Biochemist: The target is a fungal integrase zinc-binding domain-containing protein, or possibly one domain of it: MQAAAGGIFPSALTFDTMVRDYLNNLSPKKREKALLSQYMYDNVMAVLHDPNCTSIGTAQFRFWAKKMFSLTSFGEETVIVHDGKPVAVKEQIYEVLTHCHAQASHGGRDKTSAQVRRYYSWIPKEIIARYVRDCPFCQNRRTSNSSNTRMSSSQAFFK

The starting design is a 65-residue minibinder: QSPTFDQLSEEDKQRLPIAMWKAVKAKSPEERQAIVEEYLEILREAGLSDEAVAQTRRVWEEVSR

Predicted structure:
């Protein structure tokens, strides 16, 4: 509860709390695959590098990994892609959303999601919506529409 | 009239995600910082203003705390 909440973006702690809440409201089956942990990313990578391997995960996991993902060259790196974009791992989602929300000039869910979709896949729209909901700048703007509080142009990043 | 992130070339739009991915995966603060500078240089080469570049650096600093 002592997380810093006065910045122009959600704190990492606020974001982590929101992600836990999102995941806890999913069915157990969906929860496991909703976000791709670094650990799961590494296992998918291993399966895709050796599709005939039977030692990684269950047969169901390997089938799912091969169905949903592929490997591609991304600069000098081999990365996992879904829908033609690199997948974001759970551990990097906060950084990705903070950059994309800034690029959208604190835009709403749809504008922020458009920036995310240029660069990444495997970030649920609900996580994006909740990020925007919890953004202090966006919260203050909502209250400012009914009050005298103002945000200067120098504080409105990318405006 | 500086371009915005939406107006980046397709080549630059591909370079930025690569740099971000590399920075997030970096093994040391020194390696991460070098990649962040590469990210910022892509923006400069694309013609974004010094102010936009400086604000982007601040975002990188914010997410690194």

Where do they meet?

Structural biologist: Mainly along the target's helices, at Q92 to Q103 and Q115 to Y119, with strand residues F74, E77 and V79 and loop residue F9 nearby. The binder engages them through its opening loop and first and third helices, with some help from the second. All structures and binding effects here are computed, not measured.

Biochemist: Does W21→R, in the binder's first helix, reduce predicted binding?

Structural biologist: No, it increases it greatly. Tryptophan lies against the target's E77 and V79, while arginine rests on Y41. The binder repositions, bringing its K13, Q14 and P17 against the target's Y119, F74 and Y120, though its Y39 loses a hydrogen bond to the target's Q103. A flexible, positive side chain may suit this partly acidic patch and let the helix settle. This becomes the best design so far.

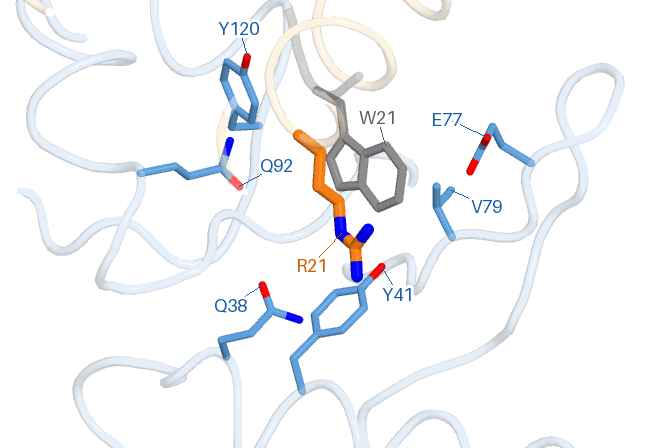
W21→R near the target's Y41, E77 and V79, with the old side chain gray, the new one orange and target residues blue. These views use one predicted model apiece and draw its polar contacts as dashes; the text follows the consensus of the predictions, so the two can differ.

Biochemist: In the model, does adding K13→I in the same helix tighten or loosen the complex?

Structural biologist: It tightens it. Lysine touches the target's Y119 but puts a positive charge beside R118. Isoleucine nestles against both, probably relieving repulsion while offering a nonpolar surface. The binder's R21 and K25 now form salt bridges with the target's E77, and its L16 replaces M20 against the target's H99. The best design so far now carries W21→R + K13→I.

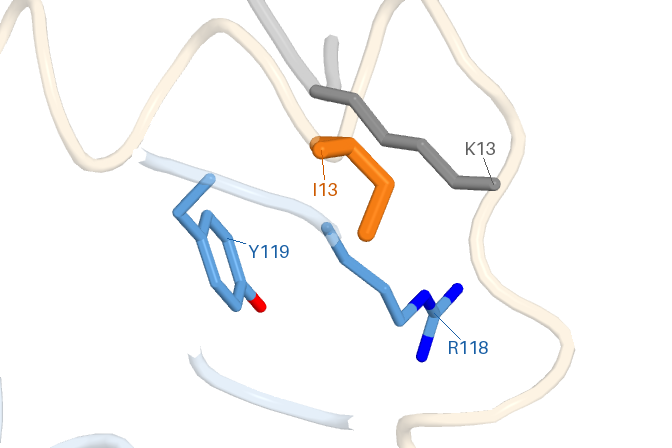
K13→I beside the target's R118 and Y119.

Biochemist: Does M20→T, also in that helix, reduce the binder's expected affinity?

Structural biologist: Yes, it seems to fall sharply. Methionine reaches the target's E95, V96 and Y120, whereas threonine meets only Q92. The binder moves, and its R21 and K25 lose their salt bridges, although K22 forms one with the target's E77. Threonine is probably too short and polar to fill the space.

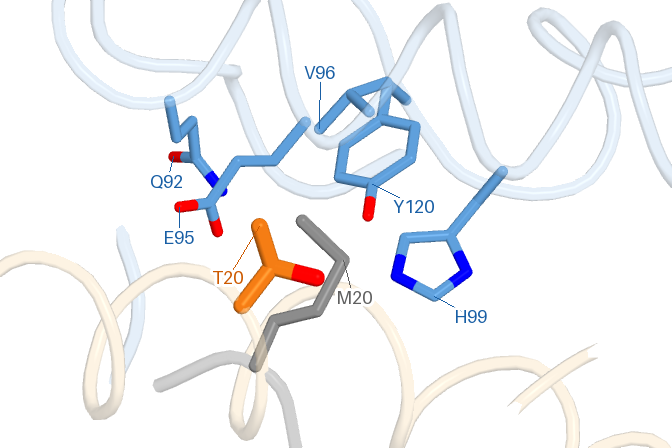
M20→T among the target's Q92, E95, V96 and Y120.

Biochemist: Is predicted binding better after V59→M in the third helix, or not?

Structural biologist: Not. It's much worse. Valine sits among the target's F9, T98 and H99. Methionine trades T98 for A102, and the binder's E62 and V63 both lose hold of the target's Y94. The longer chain may prop this helix away from the surface.

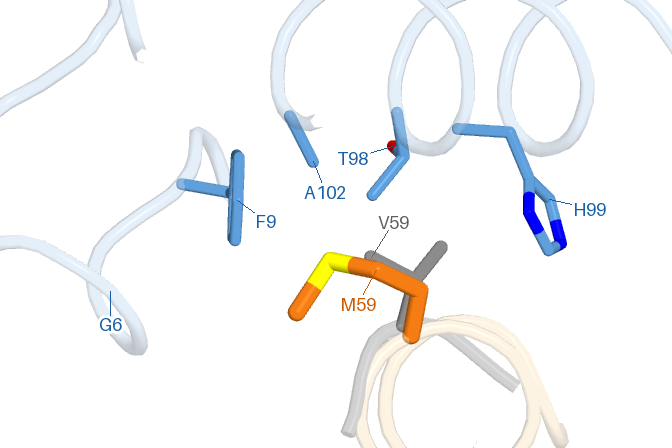
V59→M with the target's F9, T98, H99 and A102.

Biochemist: Does W60→M, next door, reduce modelled binding?

Structural biologist: Yes, substantially. Tryptophan lies against the target's H99, but methionine merely grazes E95. The binder shifts and loses its salt bridges to the target's E77. I infer that the broad ring gives the histidine a face that a thin chain cannot.

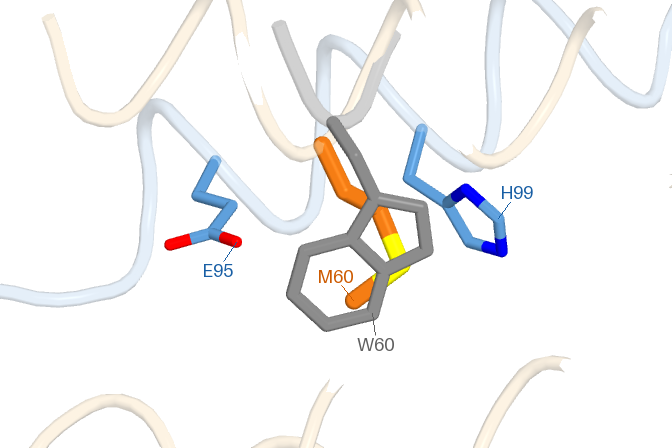
W60→M near the target's E95 and H99.

Biochemist: Does D6→N, in the opening loop, tighten or loosen the computed complex?

Structural biologist: Neither; it is essentially unchanged. Aspartate hydrogen-bonds to the target's Q115 and forms a salt bridge with R118. Asparagine hydrogen-bonds to both and preserves the backbone bond to R118, so the charge appears dispensable. We keep D6.

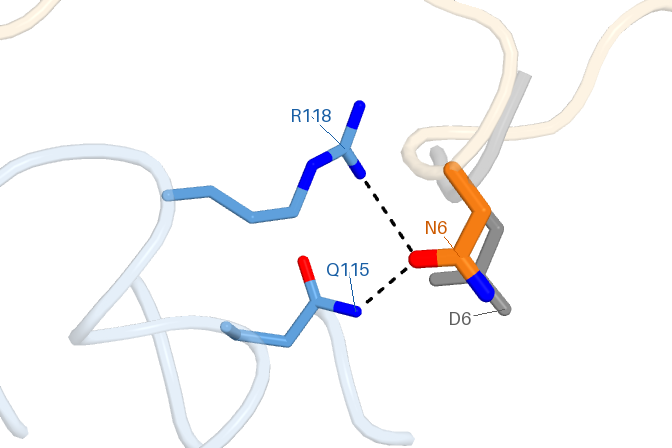
D6→N beside the target's Q115 and R118.

Biochemist: Does V59→Y reduce predicted affinity?

Structural biologist: Yes, it seems to drop steeply. The model finds no reliable placement for this variant, so I can't describe new contacts. Tyrosine is plausibly too bulky for valine's niche among the target's F9, T98 and H99.

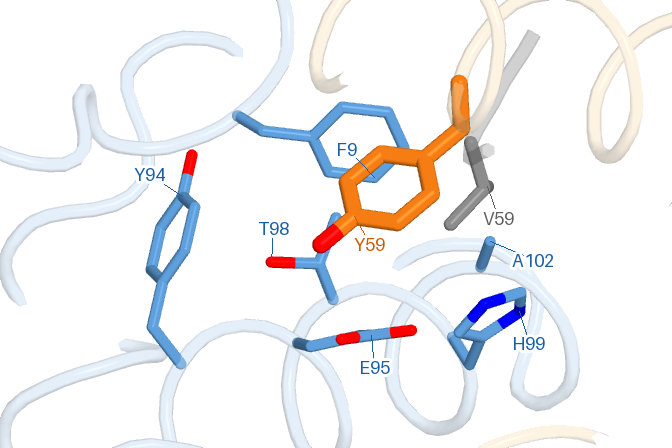
V59→Y, with the variant laid onto the earlier design's pose, near the target's F9, T98 and H99.

Biochemist: Is modelled binding better after Q14→E in the first helix, or not?

Structural biologist: Not. It's worse. Both side chains touch the target's F74, so that contact doesn't explain it. The binder does move, and its R21 and K25 lose their salt bridges to the target's E77. Added negative charge may be unwelcome near that acidic strand.

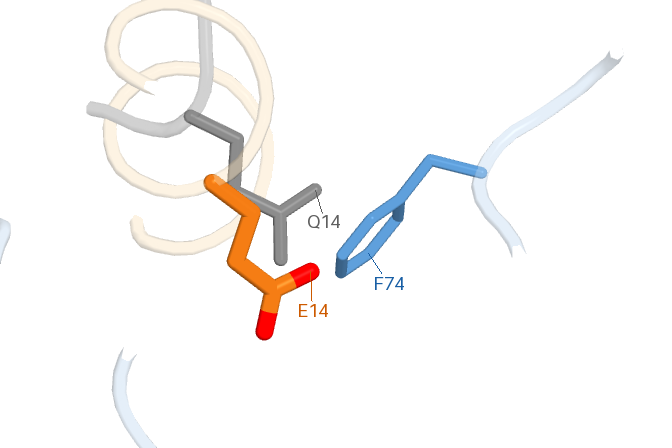
Q14→E next to the target's F74.

Biochemist: Does F5→M, in the opening loop, reduce predicted binding?

Structural biologist: Yes, it reduces it. The backbone hydrogen bond to the target's R118 survives, but methionine gives up the ring's contact with Q103. The binder's Q55 also stops nestling against the target's A102. The ring may help brace the loop and third helix.

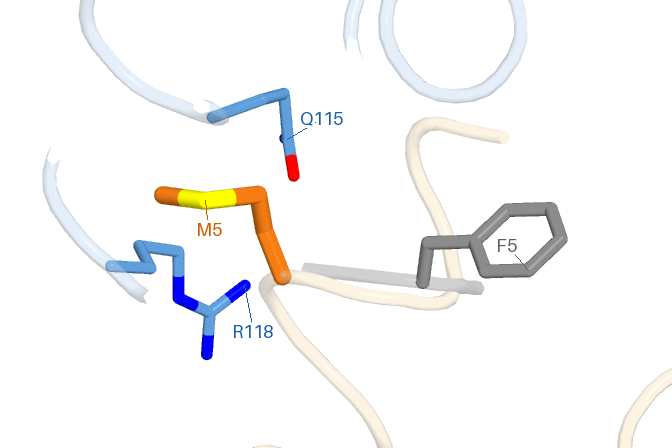
F5→M, with the old binder laid onto the new pose, near the target's Q115 and R118.

Biochemist: In the model, does R21→K tighten or loosen the complex?

Structural biologist: Neither; it stays about level. Arginine forms a salt bridge with the target's E77 and touches V79, while lysine simply lies against E77. A long, positive side chain seems sufficient even without that bridge. R21 stays.

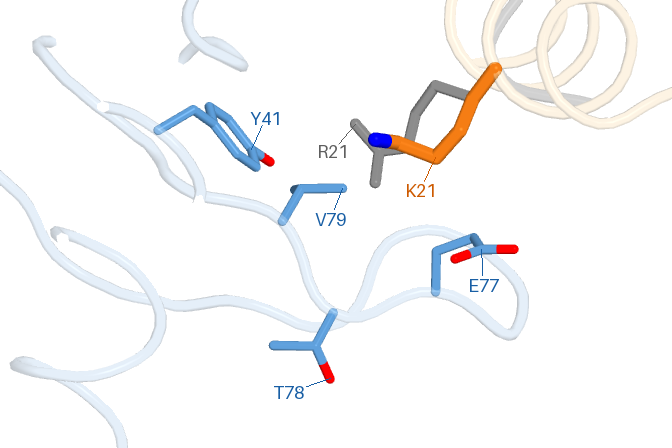
R21→K near the target's E77 and V79.

Biochemist: Does Y39→F, in the second helix, reduce expected affinity?

Structural biologist: Yes, it seems to decrease. By now the tyrosine only brushes the target's Q103, and phenylalanine makes no lasting contact. The binder's V24 also leaves the target's Q92. Such small differences hardly explain the result, though the hydroxyl might help position the helices.

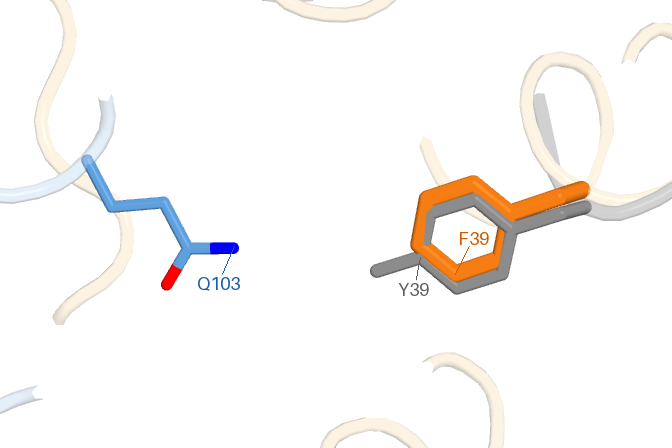
Y39→F near the target's Q103.

Biochemist: Is computed binding better after E62→L in the third helix, or not?

Structural biologist: Not better; about the same. Leucine keeps glutamate's contact with the target's F9 but cannot hydrogen-bond to Y94. The binder's M20 gains a backbone hydrogen bond to the target's Q92, which may compensate. We keep E62, though its bond looks optional.

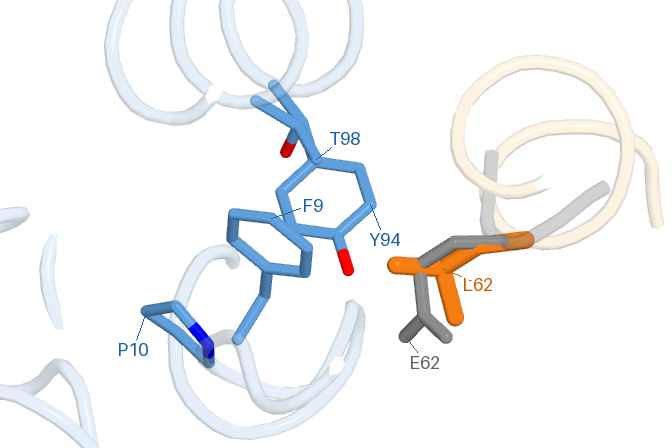
E62→L beside the target's F9 and Y94.

Biochemist: Does V59→I reduce predicted binding?

Structural biologist: Yes, though less severely than methionine or tyrosine. Isoleucine retains valine's contacts with the target's F9, T98 and H99 and adds A102, but the binder's E62 loses the target's F9 and Y94. Even one extra carbon seems to crowd this spot.

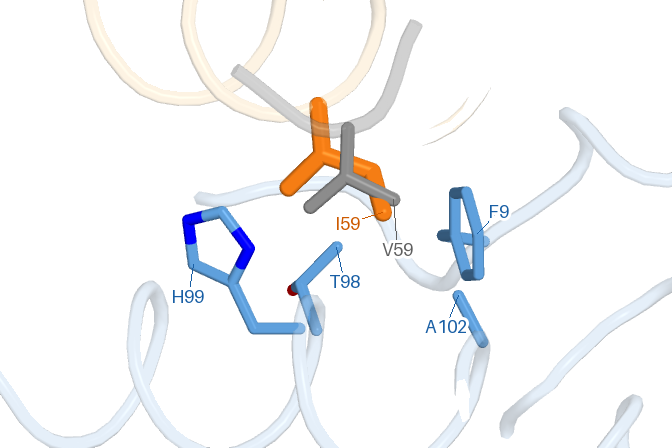
V59→I among the target's F9, T98, H99 and A102.

Biochemist: Does T56→N, in the same helix, tighten or loosen the modelled complex?

Structural biologist: It loosens it greatly. Either residue only skims the target's H99, so direct contacts offer little explanation. The binder shifts, and its Q55 loses a hydrogen bond to the backbone of the target's A102. Threonine may support the binder's own shape.

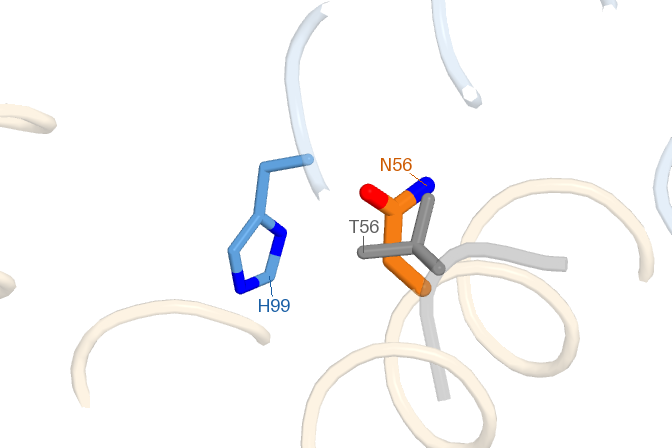
T56→N near the target's H99.

Biochemist: Does F5→T reduce the binder's predicted affinity?

Structural biologist: Yes, it seems to decrease. Threonine still touches the target's Q103 and adds hydrogen bonds to Q115 and R118, but the binder's E62 and V63 lose the target's Y94. Since methionine also falls short, the ring's bulk and shape probably matter more than extra polar bonds.

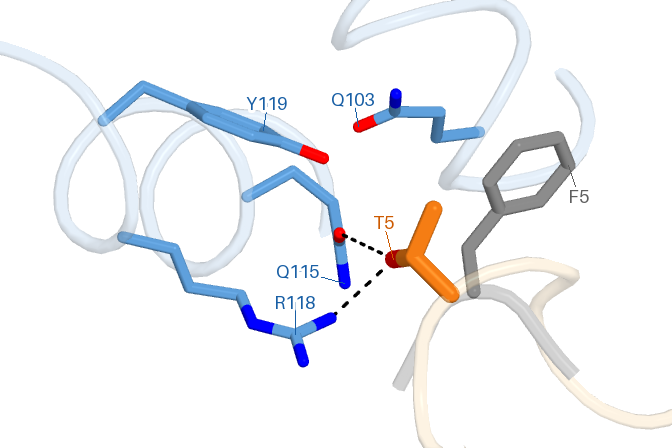
F5→T with the target's Q103, Q115 and R118.

Biochemist: Is modelled binding better after W60→Q, or not?

Structural biologist: Not. It's far worse. Glutamine replaces the ring's contact with hydrogen bonds to the target's E95 and H99, while the binder's L16 and M20 lose the target's H99 and Y120, respectively. As with methionine, the missing aromatic surface is the likely cost.

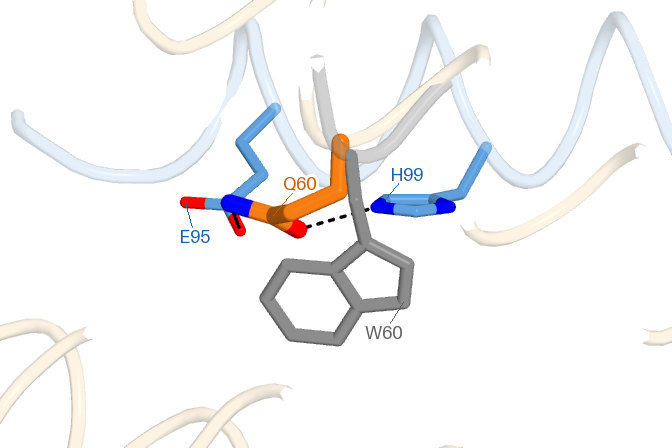
W60→Q beside the target's E95 and H99.

Biochemist: Does P17→Y, in the first helix, reduce predicted binding?

Structural biologist: No, binding holds. Proline touches the target's F74, Y119 and Y120. Tyrosine gives up Y119, reaches V79 and P86, and hydrogen-bonds to the backbone of V87. Meanwhile the binder's L16 loses the target's H99 and Y119, so gains and losses may cancel. P17 stays.

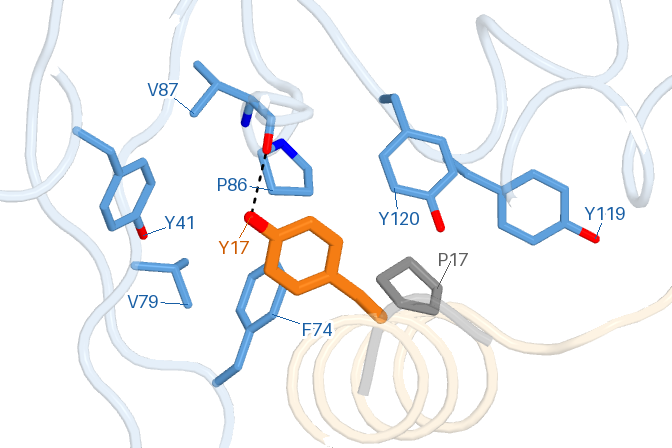
P17→Y among the target's F74, V79, P86, V87, Y119 and Y120.

Biochemist: In the model, does D6→M tighten or loosen the complex?

Structural biologist: It loosens it. Methionine makes only glancing contact with the target's Q115 and R118, losing aspartate's hydrogen bonds and salt bridge. The binder's bridges to the target's E77 also go. Given that asparagine is tolerated, hydrogen bonding appears to be what this position needs.

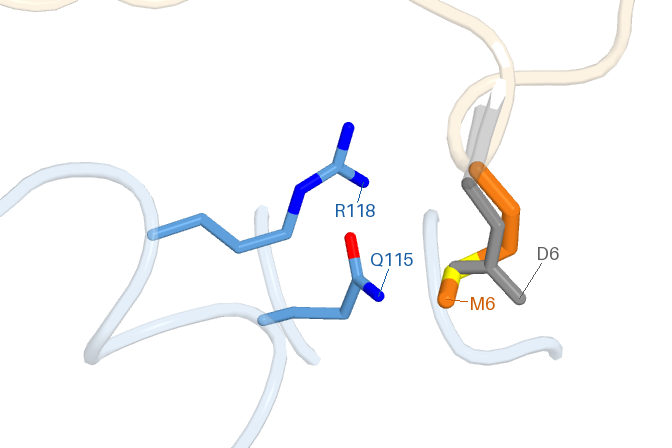
D6→M near the target's Q115 and R118.

Biochemist: Which design comes out best overall?

Structural biologist: The one with W21→R + K13→I. It is predicted to bind far better than the start, and its interface is modelled with confidence. Its sequence is: QSPTFDQLSEEDIQRLPIAMRKAVKAKSPEERQAIVEEYLEILREAGLSDEAVAQTRRVWEEVSR

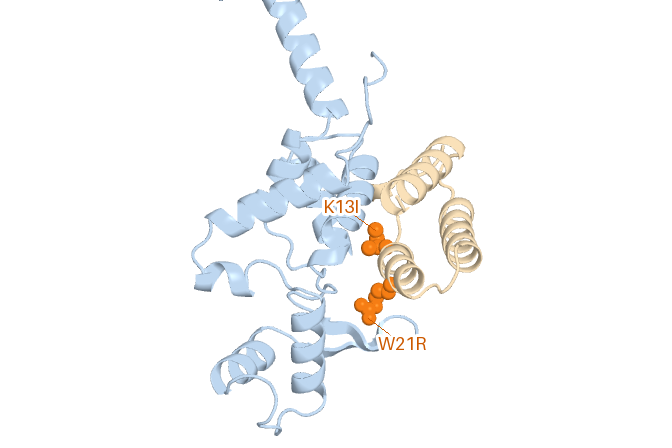
The whole final complex, with the target pale blue, the binder pale orange and the side chains changed by W21→R + K13→I as orange spheres.

Biochemist: So what does this target want from a binder?

Structural biologist: Along the binder's first helix, the predictions favor a nonpolar residue at 13 against the target's R118 and Y119, a long hydrophobic one at 20 against V96 and Y120, and arginine or lysine at 21 near the target's E77. In the third helix, they favor compact valine at 59 and broad tryptophan at 60, both against the target's H99. In the opening loop, they favor phenylalanine at 5 and a short hydrogen-bonding residue at 6 for the target's Q115 and R118. The binder's Y39 and T56 are worth keeping despite their faint contacts, while 17 and 62 each tolerate a quite different side chain.

They disfavor positive charge at binder position 13, an acid at 14, tryptophan at 21, threonine at 20, methionine at 6 and anything larger than valine at 59. Nor do new hydrogen bonds make up, in these models, for losing the rings at 5 and 60.